User: The target is a bacterial DUF86 domain-containing protein.

Target sequence: MKDDKVFLHNILESIIKIETYTNSGKDKFMTSGIIQDAVIRNLEIIGEATKRISQELKEQTPEIPWRQMAGLRDVLIHDYMGIA

Starting nanobody, numbered sequentially along the chain: EVQLVESGGGLVQPGGSLRLSCAASGFLFSFFAMSWVRQAPGKGLEWIGRIGPSGDTNYNPSLKSLVTISRDNSKNTLYLQMNSLRAEDTATYYCARESFTFESGLIFYGGAMDYWGQGTTVTVSS

Folding the sequences together gives this model.
């Protein structure tokens, strides 16, 4: 749909932010609640924008793991942040 | 279909400079980290460096002072600037796309290079 470009932009912007926030490495990420919160927020943006991407575009771009991208926030919270 | 096409190779004198280009098509270029790799005649592959979607770069420490990687997402083009070239820099230079990997909700690049160009040859000779 015409809105796919908007959602692609949102996803890309959030990927760039996550890359920037985690640039100091895994150890810094694991010990910084501020970095963790910023990453979680951007994973939420990625997940919501991914749900809005048309099926047509997803089929045309099989190199992008669209299903996994929708669930990244929940995986991060479960695996890294120890929420029971 | 994914294509990566390198250009700009050729003969250059020692001490000279050269800029290589890699034209990308058939995928969402701006979403991917990209790498440059070279192979000197009769040698193995040597990683030069990479550039992420944010423009952040990482270089092979032994080459860091000689190379600069950049990208232009509006043109789907990756660049390698090389300076102060020496005979030992004679090689075929490849661009490669780094795959996405996910580990515990984090996105990682550099797990594998899943697509490669055909390469462009640089010869440094007097």
């Amino acid at each position: 749909m015409k809105d796919d470009k908007v959602f692609l932009h949102n996803i890309l912007e959030s990927i760039i932010k996550i890359e920037t926030y985690t640039n100091s490495g895994k150890d810094k990420f694991m010990t910084s609640g501020i970095i963790q919160d910023a990453v979680i927020r951007n994973l939420e943006i990625i997940g919501e924008a991914t749900k809005r991407i048309s099926q047509e575009l997803k089929e045309q771009t099989p190199e992008i793991p669209w299903r996994q991208m929708a669930g990244l926030r929940d995986v991060l919270i479960h695996d890294y942040m120890g929420i029971a | 279909e994914v294509q990566l096409v390198e250009s700009g190779g050729g003969l250059v004198q020692p001490g000279g400079s050269l800029r290589l280009s890699c034209a990308a098509s058939g995928f969402l270029f701006s979403f991917f980290a990209m790498s440059w790799v070279r192979q000197a005649p009769g040698k193995g592959l040597e990683w030069i460096g990479r550039i992420g979607p944010s423009g952040d770069t990482n270089y092979n420490p032994s080459l860091k002072s000689l190379v600069t990687i950049s990208r232009d997402n509006s043109k789907n083009t990756l660049y390698l600037q090389m300076n102060s070239l020496r005979a030992e820099d004679t090689a075929t230079y490849y661009c490669a796309r780094e795959s996405f990997t996910f580990e515990s909700g984090l996105i990682f690049y550099g797990g594998a290079m899943d697509y490669w160009g055909q390469g462009t040859t640089v010869t440094v000779s007097s």

Reply: Every structure and binding outcome here is predicted from a model of the interface, not measured.

User: What does G105A do in the binder's CDR3?

Reply: The predicted effect is neutral, so the starting design remains the reference. Glycine only grazes the target's L43, L72, V75 and L76, while alanine, in a shifted pose, grazes I18. Contact with target M69 passes from binder F102 to F100, and binder L28 and F31 lose target T61 and I64, respectively. The added methyl group seems to rearrange contacts without adding much.

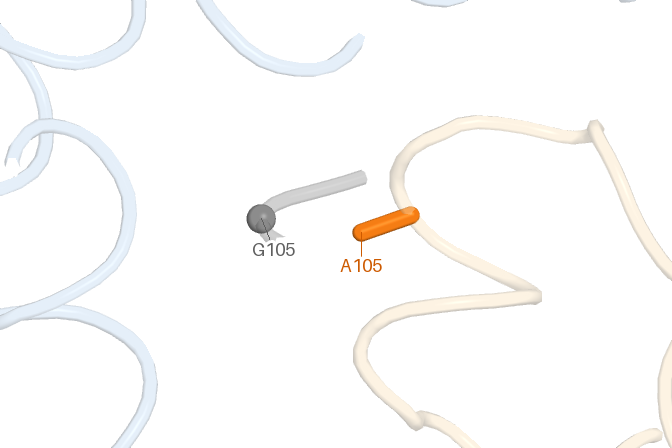
G105A, with the old binder overlaid on the new pose and no target residue near enough to draw; close-ups show old side chains in gray, new ones in orange and target residues in blue. Throughout, dashed lines are the polar contacts of just the one model drawn; a bond that most other predictions lack is treated as absent in the text.

User: And S54D, in CDR2?

Reply: S54D is predicted to impair binding. The serine rests against target I16 and hydrogen-bonds to E19 through both backbone and side chain. The aspartate candidate has no reliable pose, plausibly because it replaces a hydrogen-bond donor with a negative charge beside that glutamate.

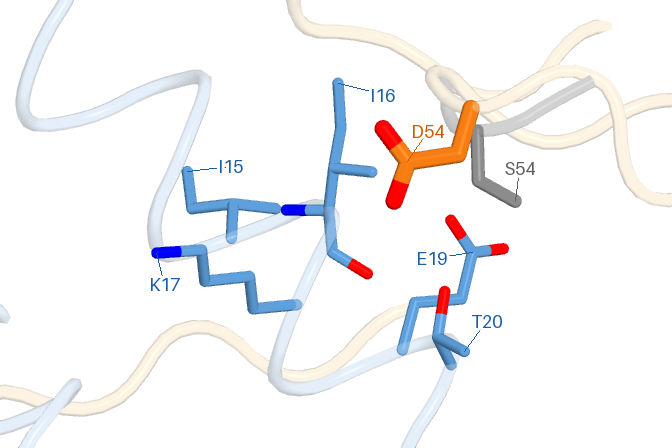
S54D overlaid on the reference pose, with target I15, I16, K17, E19 and T20.

User: How does S54I/L106G fare?

Reply: This candidate is a poorer predicted binder, and its placement is uncertain. Isoleucine lacks the hydroxyl that bonds to target E19, while glycine removes the CDR3 side chain lying against target F29 and L76. Either loss could matter, and the pair does not separate them.

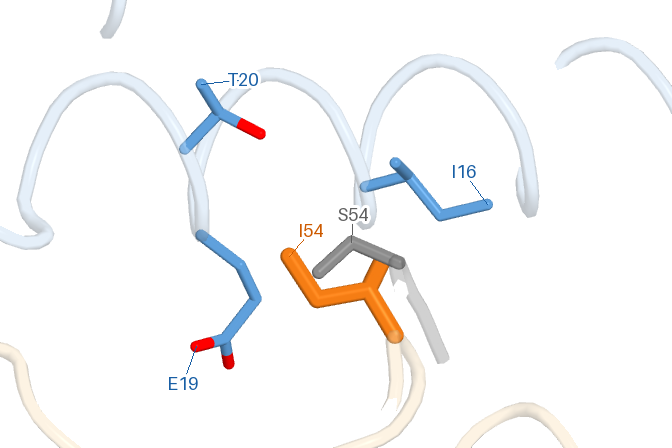
S54I beside target I16, E19 and T20.

User: What about P53K in CDR2?

Reply: Its predicted effect is negative. Proline makes only glancing contact with target L12, I16 and E19. Lysine might seem a good partner for the glutamate, but no dependable pose emerges. Proline's value may lie in shaping the loop that presents binder S54.

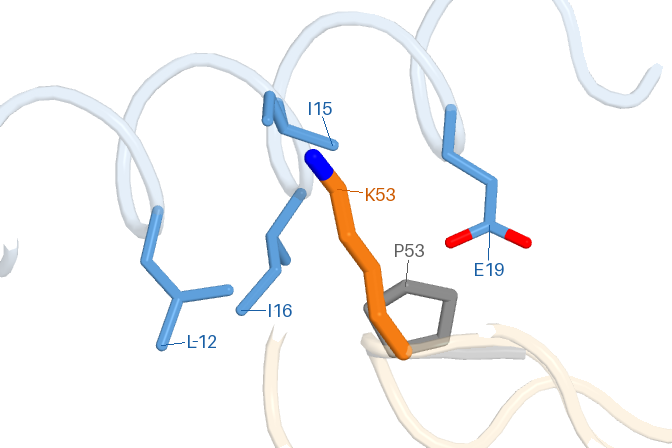
P53K overlaid on the reference pose, near target L12, I15, I16 and E19.

User: What happens with L28K in CDR1?

Reply: L28K is predicted to impair binding. Leucine sits against target T61 and I64, with a backbone hydrogen bond to E63. The lysine candidate cannot be placed reliably. Despite the nearby acid, this stretch of target loop probably suits a nonpolar side chain better.

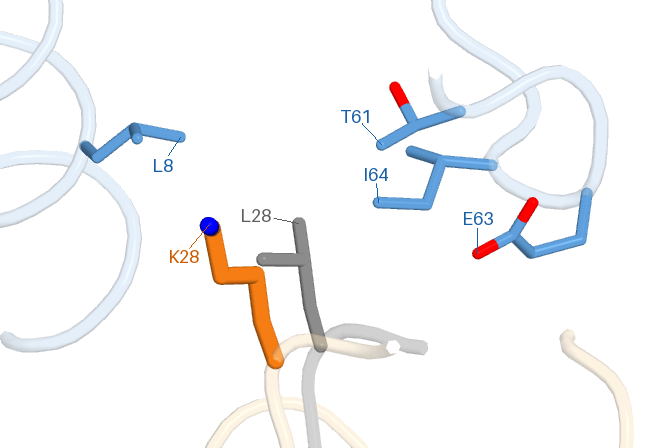
L28K with target L8, T61, E63 and I64.

User: Does L106I change anything?

Reply: Yes, it gives a poorer predicted binder. Leucine meets target F29 and L76, whereas the isoleucine candidate has no trustworthy pose. Both residues are hydrophobic and equal in size, so shape is the likely issue: isoleucine branches closer to the backbone.

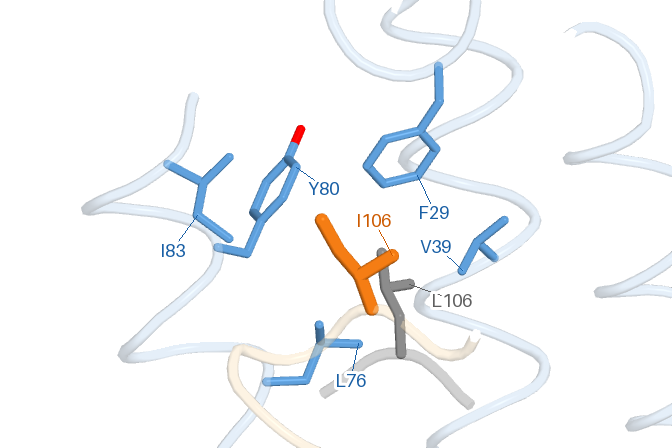
L106I among target F29, V39, L76, Y80 and I83.

User: What is the outcome for F31L/S104D?

Reply: The predicted effect is negative, with the binding geometry unresolved. In CDR1, F31 covers a hydrophobic patch of target I11, L12, I15 and I64. In CDR3, S104 contacts target D79 and Y80 and hydrogen-bonds to D79. Leucine may underfill the patch and aspartate may repel D79, but neither substitution is tested alone.

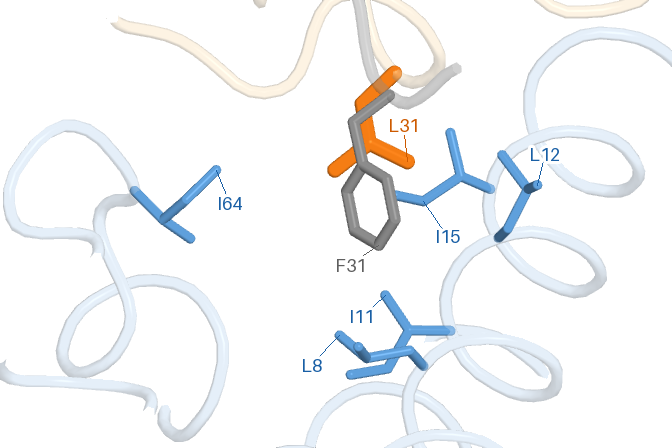
F31L with target L8, I11, L12, I15 and I64.

User: And S99P in CDR3?

Reply: Predicted binding is essentially unchanged, and the substitution is not kept. Neither serine nor proline makes a lasting contact with the target. The loop appears to tolerate a stiffer backbone here without benefiting from it.

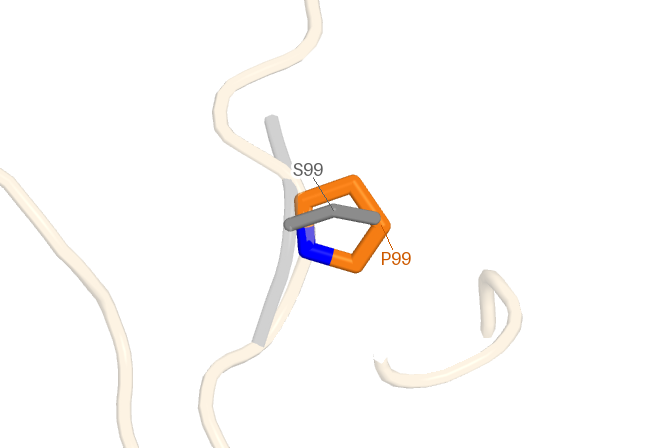
S99P, with no target residue close enough to draw.

User: How about F32R in CDR1?

Reply: F32R makes a poorer predicted binder. Phenylalanine lies against target E63 and I64. Arginine could in principle pair with E63, but the candidate finds no convincing pose, which suggests that the ring's flat, nonpolar surface is more useful here than a complementary charge.

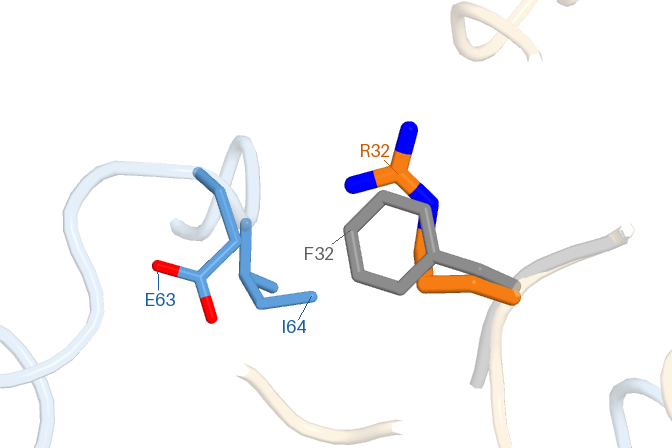
F32R overlaid on the reference pose, beside target E63 and I64.

User: What does G105L do?

Reply: G105L is predicted to improve binding, and this candidate becomes the reference. Where glycine only skims target L43, L72, V75 and L76, leucine settles against I15 and I18 on a target helix.

The pose shifts too. Binder P53 gains target I15, and binder F100 gains M69. Binder F102 trades target M69 and L72 for L76, while binder F31 loses I64. Since alanine is neutral, the benefit probably requires a side chain long enough to reach the hydrophobic face of the helix.

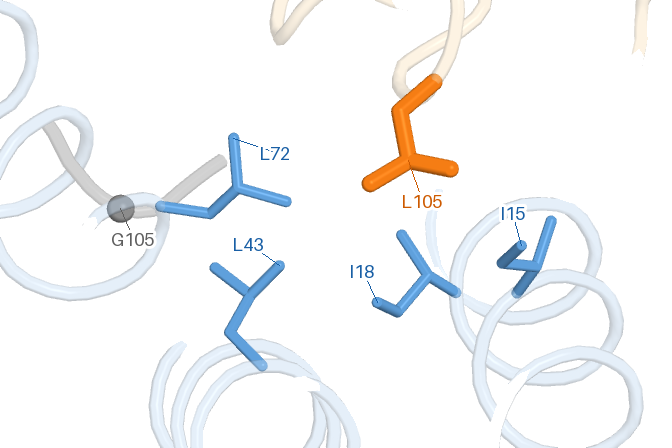
G105L, with the old binder overlaid on the new pose, among target I15, I18, L43 and L72.

User: On that reference, what about G52L/F108Y?

Reply: Together they have a negative predicted effect. In CDR2, leucine turns a faint contact with target E19 into a closer one, and binder V2 gains target E63. In CDR3, however, F108 spans target T22, G25, K26 and F29, while tyrosine retains only G25. The added hydroxyl may fit poorly there, though this pair alone cannot assign the blame.

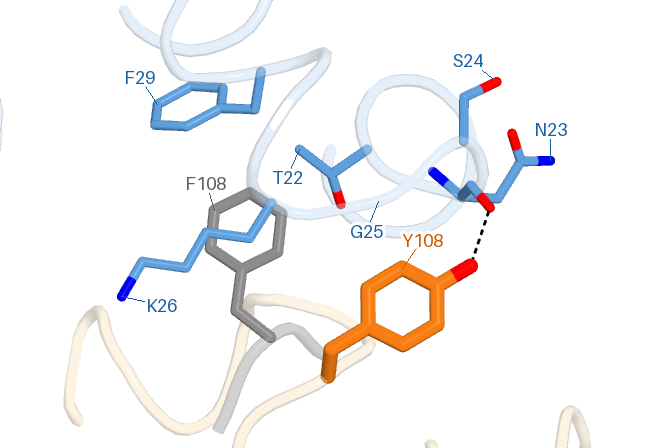
F108Y with target T22, N23, S24, G25, K26 and F29.

User: How does S54F compare?

Reply: It is a far poorer predicted binder, with no credible pose. Serine fits against target I16 and E19 and hydrogen-bonds to the latter, whereas phenylalanine is bulky and has no side-chain donor. Along with the aspartate and isoleucine candidates, this suggests that the site favors a small residue able to donate a hydrogen bond.

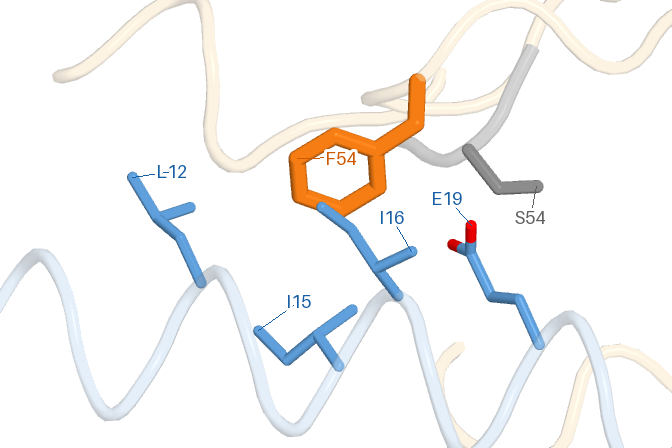
S54F beside target L12, I15, I16 and E19.

User: What comes of G52T/F102R?

Reply: The pair is predicted to impair binding severely. In the reference, binder G52 brushes target E19, and F102 in CDR3 lies against target L76 and Y80. The new pose is too uncertain to read contacts from. Putting a charge on that largely hydrophobic surface is a plausible cause, but threonine could also disturb CDR2.

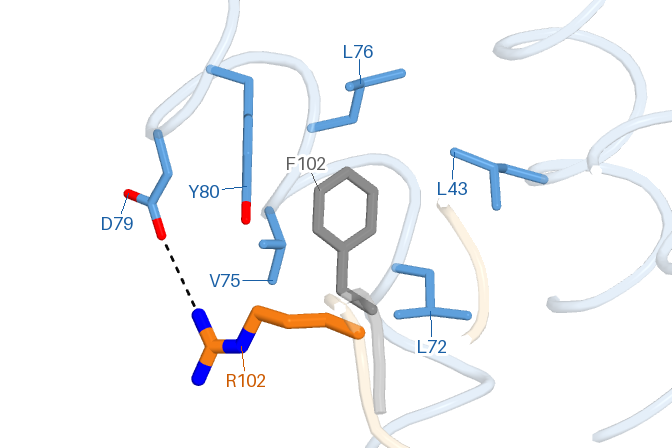
F102R among target L43, L72, V75, L76, D79 and Y80.

User: And R97N, at the base of CDR3?

Reply: The predicted effect is strongly negative. Arginine has only marginal contact with target E63, yet the asparagine candidate cannot be positioned with confidence. Direct contacts do not explain so large a change; loop support or longer-range charge attraction may be involved.

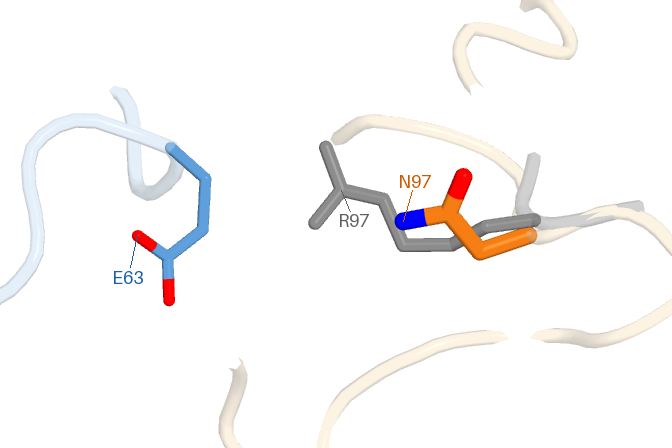
R97N overlaid on the reference pose, with target E63.

User: What does D56I do in CDR2?

Reply: It yields a better predicted binder and joins G105L in the reference. Aspartate hardly reaches target E19 and N23. Isoleucine rests against N23, and binder I107 gains contact with target T22. The benefit may come from closer packing, from removing a negative charge near E19, or from both.

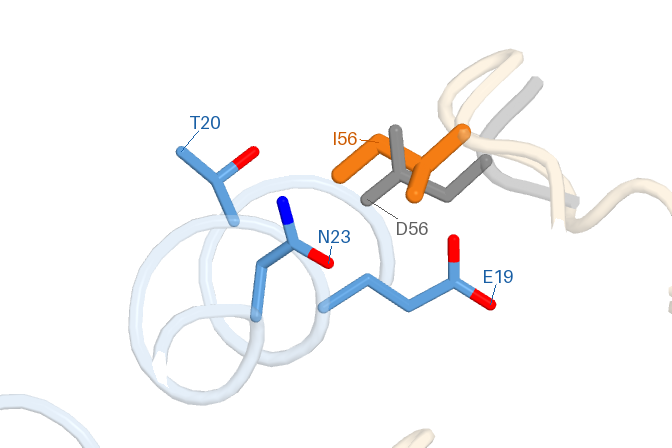
D56I with target E19, T20 and N23.

User: How does F31N fare?

Reply: F31N is predicted to impair binding greatly. In this reference, the ring contacts target L8, I11, L12, I15 and I64, bridging a helix and a loop. Asparagine keeps only L12 and I15. Binder L28 picks up target L8, but the salt bridge from binder R50 to target E19 disappears. A small polar side chain probably leaves this hydrophobic patch poorly covered.

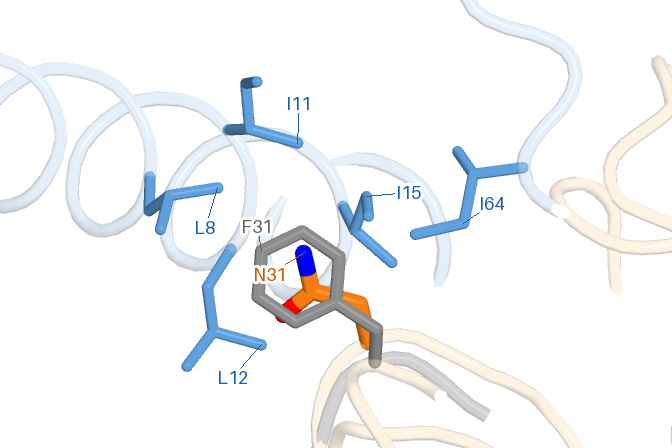
F31N among target L8, I11, L12, I15 and I64.

User: What about its neighbor, with S30E?

Reply: The predicted effect is neutral, so the reference keeps serine. Glutamate turns a slight touch on target L12 into fuller contact, but a charged side chain against leucine apparently brings no net benefit.

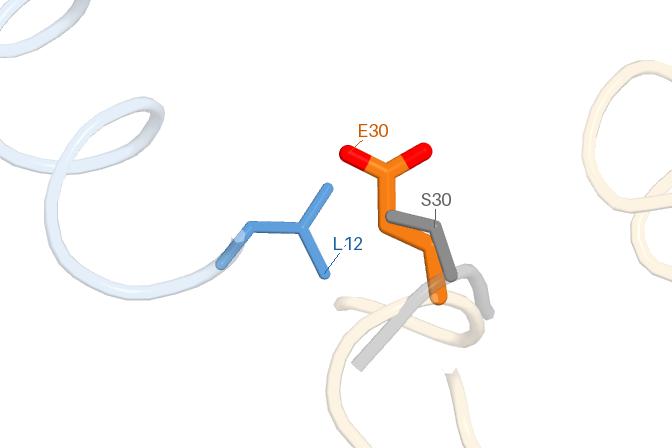
S30E beside target L12.

User: What is the result of G52L/E103L?

Reply: The predicted effect is positive, and both substitutions enter the reference. Binder L52 lies against target E19, which glycine only grazes, and binder I56 now reaches E19 too. In CDR3, L103 keeps the glutamate's contact with target Y80 but gives up its hydrogen bond.

The salt bridge from binder R50 to E19 is lost, as are the contacts of binder F102 with target L76 and binder Y109 with target K26. Nonpolar packing may outweigh these losses, since exposed polar interactions compete with water. G52L also appears in the poorer candidate with F108Y and is never tested alone, so neither leucine can take sole credit.

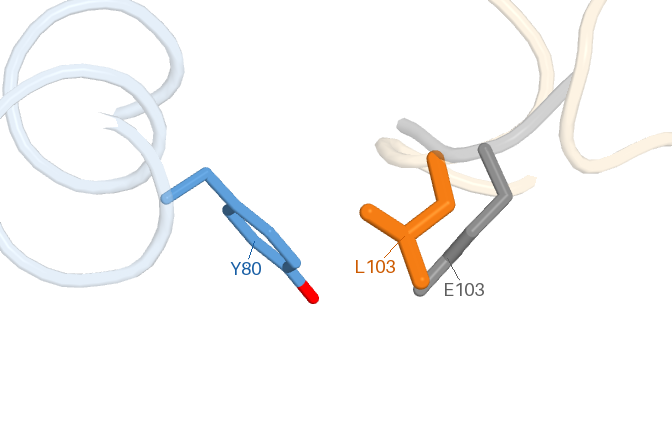
E103L beside target Y80.

User: And L28F?

Reply: L28F is predicted to impair binding and is not kept. Leucine contacts target T61 and makes a backbone hydrogen bond to E63. Phenylalanine reaches further, to target L8, L57, T61 and I64, but lacks that bond. Meanwhile, binder F27 loses target E63, and binder F31 and F32 both lose I64. The larger ring seems to gain its contacts at the expense of its CDR1 neighbors.

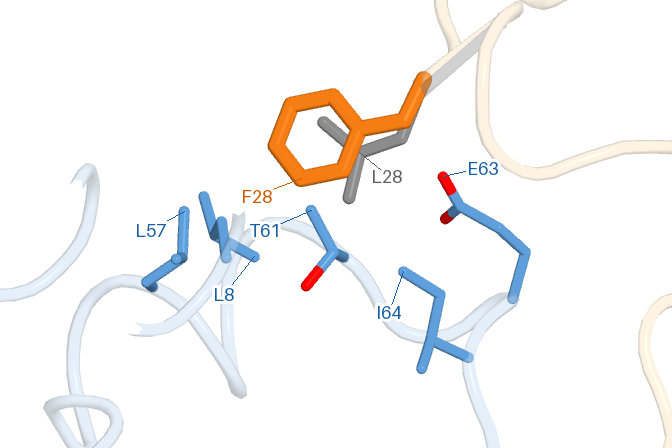
L28F with target L8, L57, T61, E63 and I64.

User: Which candidate ranks highest overall?

Reply: The one carrying G52L/D56I/E103L/G105L. It is a far better predicted binder than the starting design, and its interface is modeled with confidence.

Its sequence: EVQLVESGGGLVQPGGSLRLSCAASGFLFSFFAMSWVRQAPGKGLEWIGRILPSGITNYNPSLKSLVTISRDNSKNTLYLQMNSLRAEDTATYYCARESFTFLSLLIFYGGAMDYWGQGTTVTVSS

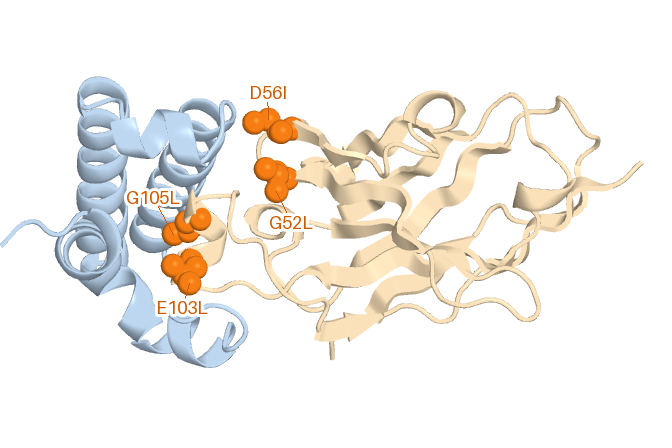
The whole final complex, with the target in pale blue, the binder in pale orange and the side chains of G52L/D56I/E103L/G105L as orange spheres.

User: What does this target want from a binder?

Reply: The predictions favor well-fitted hydrophobic coverage of its helices, supported by a few specific hydrogen bonds. In CDR1, that means an aromatic F31 over target L8, I11, L12, I15 and I64, with F27, F32 and a medium-sized L28 along the target loop from T61 to I64.

In CDR2, they favor a small hydrogen-bonding S54 at target E19, with P53 beside it and nonpolar I56 reaching target N23. Binder L52 also meets E19, though its support comes only in combination with L103, which lies on target Y80.

In CDR3, position 105 benefits from leucine's reach, contacting target I15 and L72 in the final model. Binder F100 covers target I15, I64, P65 and M69, and binder F102 covers L72 and V75. Binder I107 and F108 line the target stretch from E19 to F29, where binder Y109 hydrogen-bonds to K26. The predictions also favor keeping binder R97 and L106, although neither is prominent in the final interface.

They argue against positive charges at binder positions 28, 32 and 53, an acidic or bulky residue at 54, a small polar one at 31 and a large ring at 28. Arginine at 102 and tyrosine at 108 are suspect, though only from paired substitutions. Added hydrophobic bulk is favored where it reaches uncovered target surface, and disfavored where it appears to crowd CDR1 or displace the hydrogen bonds of binder S54.